# Varying a Minibinder Against a Pseudomonas Tail Terminator

The target, a tail terminator from Pseudomonas or possibly one domain of it: MPSIQERIVDRAKVLILGAGTLASDRVFRSRTEAITRDMSPAIVIRPNLETTERESQSVDRNQFELSVEILAREDTTTGDAWDQVADLVKVAVHAVLMEEDAFPEADRIQRFYIDWIEDDGDNTAGNCMVRYRFTYLCNTGDLLSGPTIY

The starting binder, 65 residues long: MSRERRMKRLMSGMGDMSASSLLRLLEKNKDYVEGNKHLKRFYEDVKEELEEEGELERVEEEIAS

Folding the sequences together gives this model.
Amino acid sequence: MPSIQERIVDRAKVLILGAGTLASDRVFRSRTEAITRDMSPAIVIRPNLETTERESQSVDRNQFELSVEILAREDTTTGDAWDQVADLVKVAVHAVLMEEDAFPEADRIQRFYIDWIEDDGDNTAGNCMVRYRFTYLCNTGDLLSGPTIY
Amino acid sequence: MSRERRMKRLMSGMGDMSASSLLRLLEKNKDYVEGNKHLKRFYEDVKEELEEEGELERVEEEIAS
Repeated sequence: MPSIQERIVDRAKVLILGAGTLASDRVFRSRTEAITRDMSPAIVIRPNLETTERESQSVDRNQFELSVEILAREDTTTGDAWDQVADLVKVAVHAVLMEEDAFPEADRIQRFYIDWIEDDGDNTAGNCMVRYRFTYLCNTGDLLSGPTIY
Repeated sequence: MSRERRMKRLMSGMGDMSASSLLRLLEKNKDYVEGNKHLKRFYEDVKEELEEEGELERVEEEIAS
């Protein structure tokens, strides 16, 4: 059985793939190629950081950060700048990740970070990075299951 | 989940965009939004939020101009 963290990352990918974003099926957990005009927009998701604190004698509280990178280029058909394209993808991603019961393992989900990074030397392309913090509980030392004794 | 609870959840992570900015984005892309069940629900929630704030008519007039 995969860890709670791995289940969250995999479910996020599944949800984003099903969200009907402008990135279509271009949703990756790692990027192996540079994004071309034919491949944009695209989404890269990956773990960023996790911290764990003792909640009680037998329960840990975990705060897991997931990065969602939206790689976008200007849309020469509509005239939209890359950040306008990224905004629409960003909102579609947010809508599916924040749906009720999207992550039964998590007590709390919050988008807590956003940044826009234009490609060096190319103002027609850029990266909108958003980060989500998932708070989940587990029995101390057991990253596979939520707490049984709460 | 009630619309109010859902909207609070959605807006807590959207500090970079106001409800009016969200409506403008979604209206600009209305055909795409209408064909996407997740975005259509979000669009209706944003409109209802603006209506409760007493801002919907004003924002819609600004978008139409």

The site centres on a target helix that presents the nonpolar side chains of Leu88, Val91, Ala92, Ala95 and Val96, together with Asp87, Lys90 and His94. Beside it lie the backbone around Gly20 and strand residues including Arg111, Ile114 and Trp116. The binder meets this surface with three helices and their adjoining loops.

All structures and binding effects described here are computed, not measured. Each variant is made from, and compared with, the best design so far, called the reference. Edited positions always belong to the binder.

## 1. Arginine 9 to methionine

Changing arginine 9 to methionine is predicted to weaken binding greatly. Arg9, in the first helix, lies against target Met98 and hydrogen-bonds to its backbone. Methionine's side chain cannot donate that bond, which may be why the variant has no reliable placement on the target.

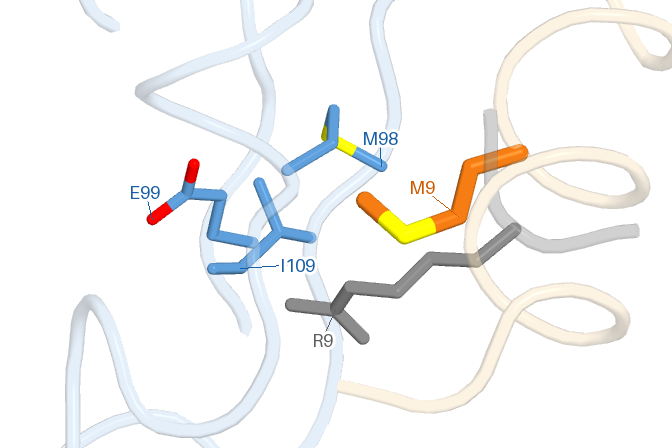
Arginine 9 (gray) to methionine (orange), overlaid on the reference pose, with target Met98, Glu99 and Ile109 (blue). Only one of the repeated predictions is pictured each time, with dashes for its possible hydrogen bonds; the text counts only contacts that most of the models share.

## 2. Methionine 1 to lysine

Editing methionine 1 to lysine leaves predicted binding about the same, and the reference stands. Met1 touches target Glu100 and bonds to it through the binder backbone, whereas lysine makes no lasting contact. This terminal interaction appears to contribute little.

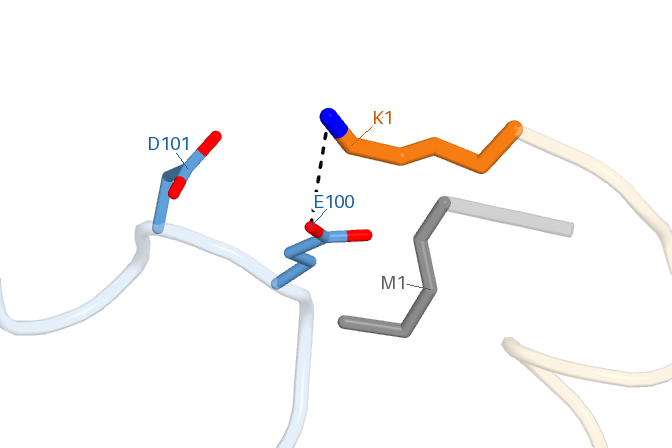
Methionine 1 to lysine, with target Glu100 and Asp101.

## 3. Arginine 5 and serine 20 to glutamate

Together, arginine 5 to glutamate and serine 20 to glutamate are predicted to strengthen binding. These positions, in the first and second helices, have no stable target contact before or after, so contacts do not explain the gain. Neither edit can be credited alone, and both carry forward.

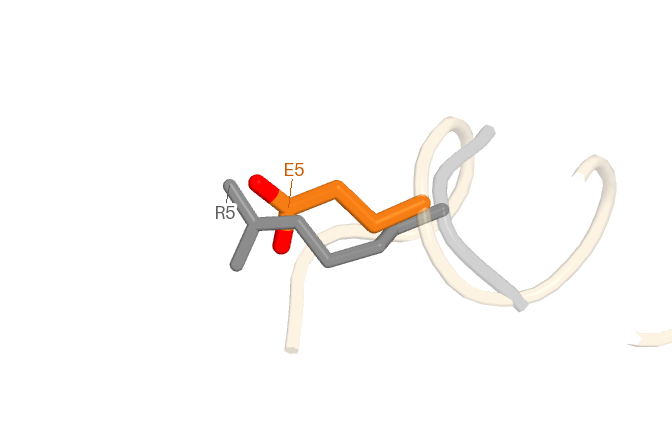
Arginine 5 to glutamate, with no target residue near enough to draw.

## 4. Leucine 10 to histidine, leucine 25 to arginine

Predicted binding weakens sharply with leucine 10 to histidine plus leucine 25 to arginine. The backbone of Leu10 bonds to target His94, while Leu25, in the second helix, rests on target Asp87 and Leu88. No dependable complex emerges. Burying a more polar group at either position could be responsible.

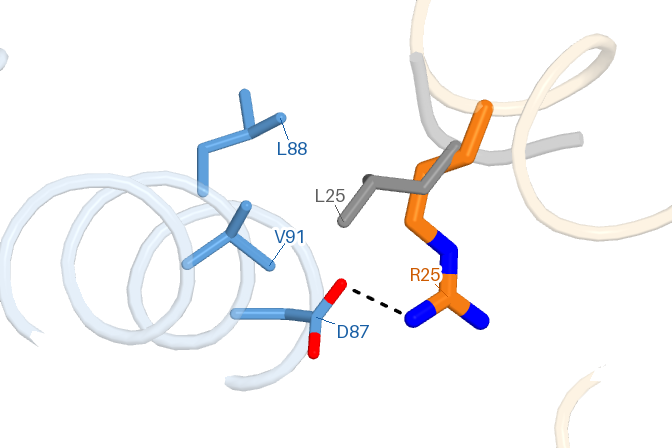
Leucine 25 to arginine, with target Asp87, Leu88 and Val91.

## 5. Tyrosine 32 to arginine

Tyrosine 32 to arginine is predicted to weaken binding. From the second helix, the tyrosine lies against target Leu22 and Leu88 and hydrogen-bonds to the backbone of target Gly20. Arginine keeps only the Leu22 contact, suggesting that a flexible charged chain is a poor substitute for the hydroxyl-bearing ring.

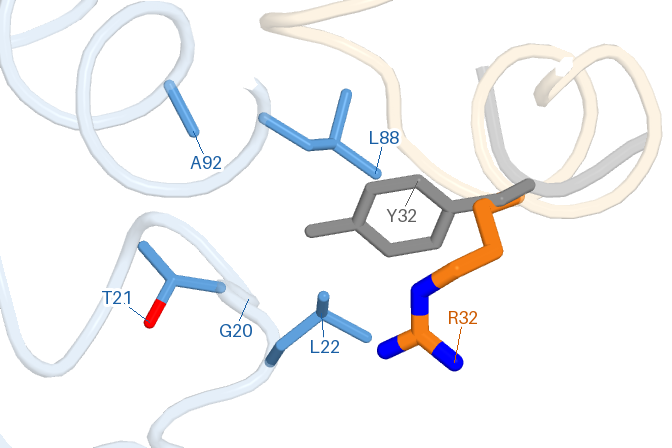
Tyrosine 32 to arginine, with target Gly20, Leu22 and Leu88.

## 6. Asparagine 29 to valine

With asparagine 29 changed to valine, binding is predicted to weaken severely. Asn29 sits against target Leu88, yet the more hydrophobic valine yields no convincing pose. Its branched shape may fit this spot on the second helix poorly.

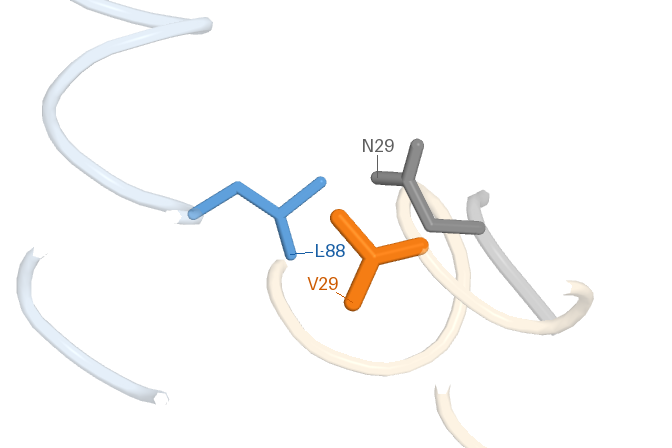
Asparagine 29 to valine, overlaid on the reference pose, with target Leu88.

## 7. Glycine 15 to glutamate

Glycine 15 to glutamate is predicted to weaken binding greatly. This loop glycine only grazes target Arg111, so lost contacts hardly explain why the variant cannot be placed reliably. The loop may need a backbone conformation that glycine adopts most easily.

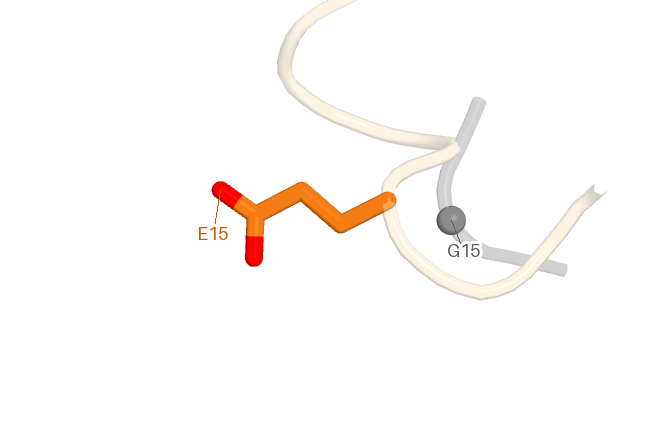
Glycine 15 to glutamate, overlaid on the reference pose, with no target residue near enough to draw.

## 8. Methionine 14 to glutamine, methionine 17 to glutamate

Combining methionine 14 to glutamine with methionine 17 to glutamate is predicted to weaken binding markedly. In the reference loop, Met14 leans on target His94, and Met17 brushes target Asp87, Lys90 and Val91. The variant's pose is uncertain. Lost nonpolar contact is a plausible cause, though the edits cannot be separated.

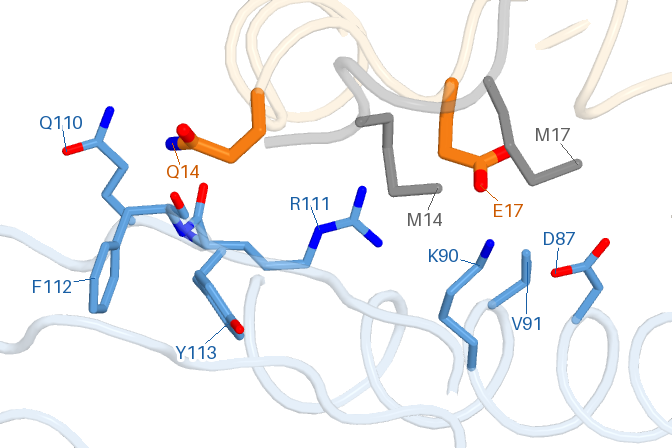
Methionine 14 to glutamine and methionine 17 to glutamate, overlaid on the reference pose, with target Asp87, Lys90, Val91 and Arg111.

## 9. Arginine 9 to alanine, arginine 41 to leucine

Arginine 9 to alanine, paired with arginine 41 to leucine, is predicted to weaken binding greatly. The new side chains can make neither Arg9's bond to the target Met98 backbone nor Arg41's salt bridge from the third helix to target Glu99. No credible pose remains, and variant 1 suggests that losing Arg9 could suffice.

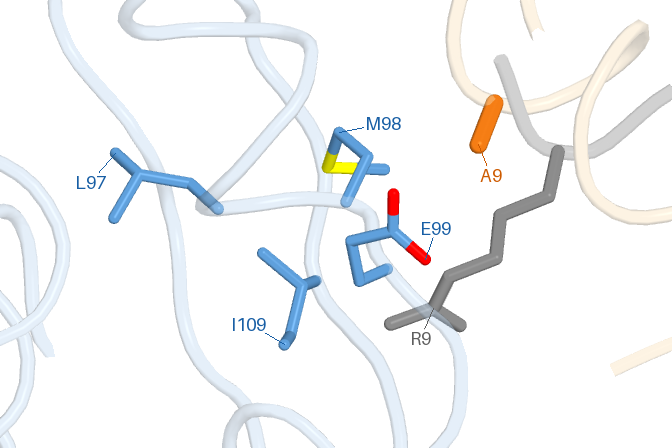
Arginine 9 to alanine, overlaid on the reference pose, with target Leu97, Met98, Glu99 and Ile109.

## 10. Glycine 13 to leucine, arginine 41 to lysine

For glycine 13 to leucine with arginine 41 to lysine, the prediction is much weaker binding, without a trustworthy pose. The Gly13 backbone bonds to target Arg111, and Arg41 pairs with target Glu99. Because lysine preserves the charge, crowding of the loop by leucine seems the likelier cause, although neither edit is tested alone.

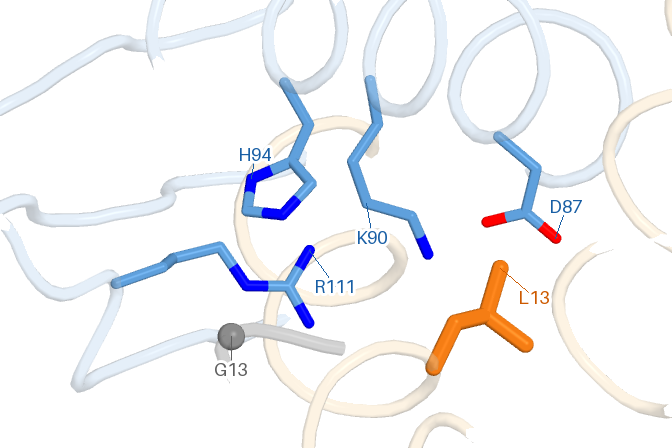
Glycine 13 to leucine, overlaid on the reference pose, with target Asp87, Lys90, His94 and Arg111.

## 11. Phenylalanine 42 to methionine

Phenylalanine 42 to methionine is predicted to strengthen binding. The ring on the third helix contacts target Val91, and methionine reaches Ala95 as well. Binder Leu10, Leu22 and His38 gain packing against target His94, Val91 and Ala19 respectively, while binder Asp16 loses touch with target Trp116. The flexible chain may let the helices settle more closely. This variant becomes the reference.

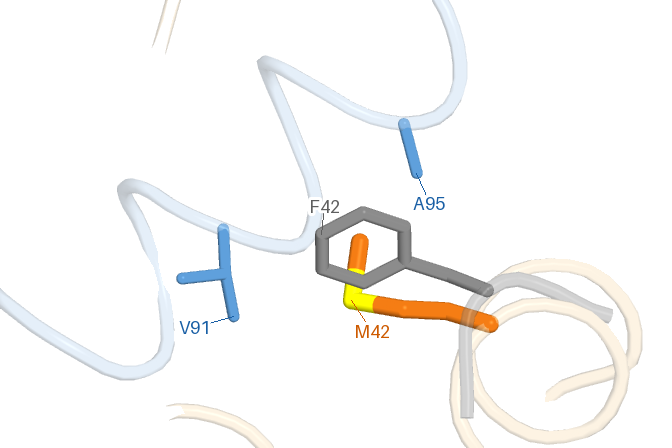
Phenylalanine 42 to methionine, with target Val91 and Ala95.

## 12. Leucine 39 to phenylalanine

Changing leucine 39 to phenylalanine is predicted to weaken binding severely. Leu39, also in the third helix, fits against target Val91 and Ala92. The variant has no well-defined pose, probably because the rigid ring needs more room than this patch offers.

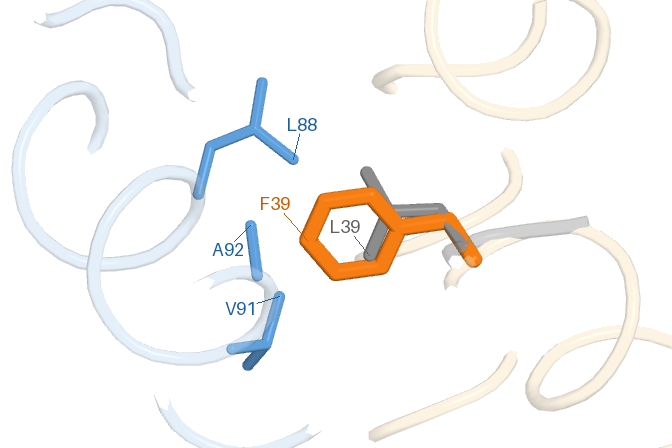
Leucine 39 to phenylalanine, overlaid on the reference pose, with target Leu88, Val91 and Ala92.

## 13. Methionine 14 to glutamine, tyrosine 32 to leucine

Methionine 14 to glutamine and tyrosine 32 to leucine are jointly predicted to weaken binding. In the reference, Met14 touches target Val91 and His94, and Tyr32 engages target Gly20, Leu22 and Leu88. The variant is modelled in a different pose, with Gln14 bonding to target Lys13 and the Asp25 backbone, and Leu32 against target Arg11, Val14 and Leu15. The shift suggests that the original fit is no longer favored.

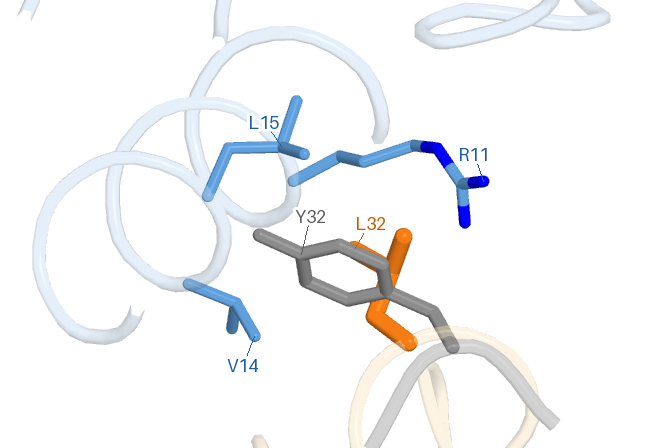
Tyrosine 32 to leucine, with the old binder overlaid on the new pose beside target Arg11, Val14 and Leu15.

## 14. Arginine 9 to methionine

Made in the current reference, arginine 9 to methionine is again predicted to weaken binding greatly. Met9 merely skims target Met98, Glu99 and Glu100, and the bond to the Met98 backbone is gone. This supports a role for arginine's polar tip.

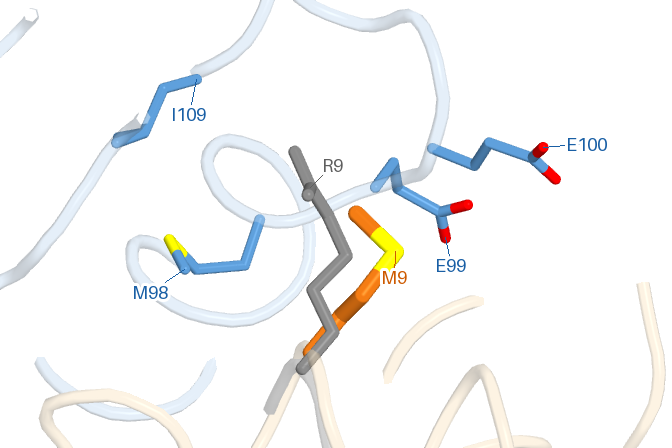
Arginine 9 to methionine, with target Met98, Glu99, Glu100 and Ile109.

## 15. Tyrosine 32 to leucine

On its own, tyrosine 32 to leucine is predicted to weaken binding sharply, leaving no reliable pose. Leucine cannot reproduce the bond to target Gly20 and may not span target Leu22 and Leu88. Hydrophobicity alone seems insufficient here.

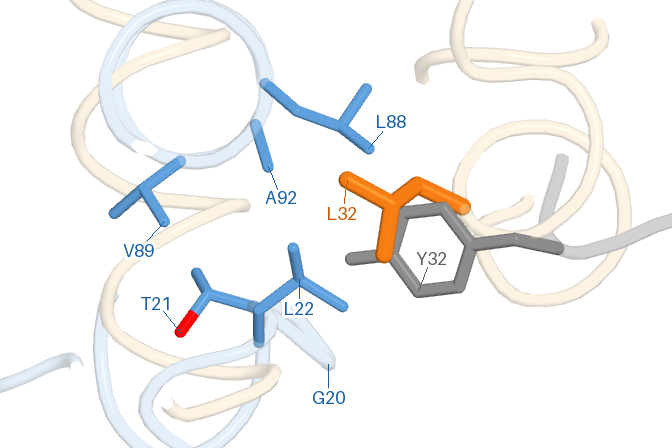
Tyrosine 32 to leucine, overlaid on the reference pose, with target Gly20, Leu22 and Leu88.

## 16. Methionine 14 to arginine

When methionine 14 is changed to arginine, binding is predicted to weaken greatly, and the pose becomes uncertain. Met14 covers target Val91 and His94. Arginine would put a positive charge on that patch and near target Arg111, both probably unfavorable.

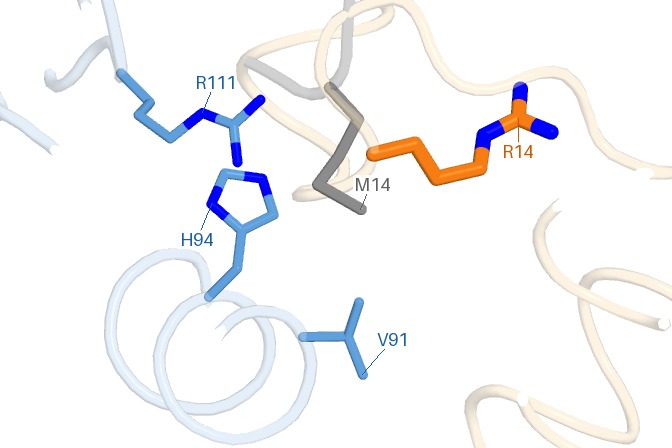
Methionine 14 to arginine, overlaid on the reference pose, with target Val91, His94 and Arg111.

## 17. Serine 21 to aspartate

Serine 21 to aspartate is predicted to strengthen binding, and the edit carries forward. Neither residue holds a target contact, although binder Asp16 regains its packing against target Trp116. The effect may be indirect, since a negative charge near the start of the second helix could stabilize it and the preceding loop.

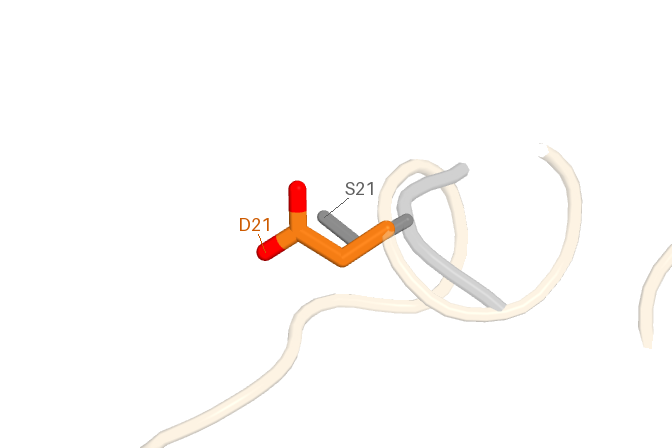
Serine 21 to aspartate, with no target residue near enough to draw.

## 18. Aspartate 16 to glycine

Aspartate 16 to glycine is predicted to weaken binding severely. Asp16 forms salt bridges with target Lys90 and Arg111 and nestles against target Ile114 and Trp116. Glycine retains none of these contacts, so the loop probably loses an anchor.

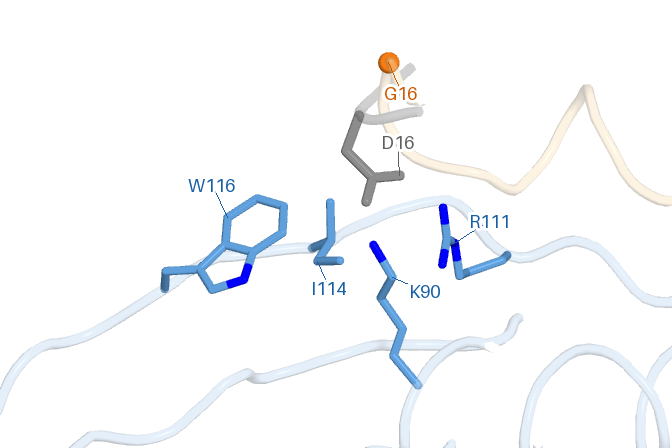
Aspartate 16 to glycine, with target Lys90, Arg111, Ile114 and Trp116.

## The best design and what the target favors

Variant 17 is the best overall: MSREERMKRLMSGMGDMSAEDLLRLLEKNKDYVEGNKHLKRMYEDVKEELEEEGELERVEEEIAS

It carries Glu5, Glu20, Asp21 and Met42 and is predicted to bind far more strongly than the starting binder, through a confidently modelled interface.

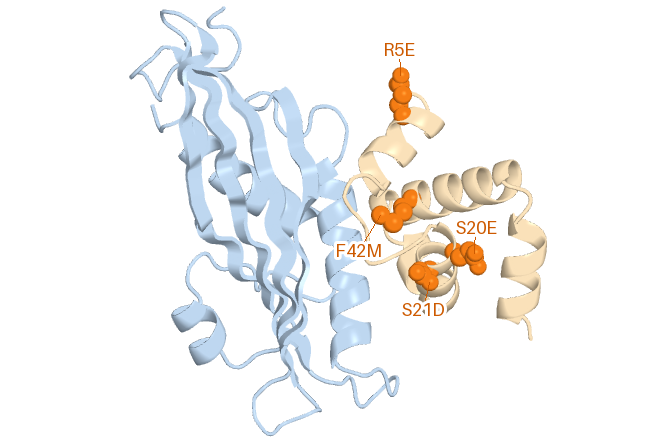
The final complex, with the target pale blue, the binder pale orange and side chains that differ from the start as orange spheres.

The predictions favor a centre of nonaromatic, nonpolar side chains. Binder Leu25, Leu39 and Met42 cover the target helix around Val91, with Met14 against target His94. Phenylalanine does worse than leucine at position 39 and worse than methionine at position 42.

Around that centre, they favor specific polar partners: Arg9 for the backbone of target Met98, Asp16 for target Lys90 and Arg111, and Tyr32 for target Gly20 and the nearby leucines. Asparagine is preferred to valine at position 29. Acidic residues outside the interface also fare well, at position 21 and jointly at positions 5 and 20.

The predictions disfavor replacing those polar partners, putting a charged or polar side chain at position 14, or placing glutamate at position 15. Bulk at position 13 and more polar residues at positions 10, 17 and 25 also look risky, though that evidence comes only from paired edits.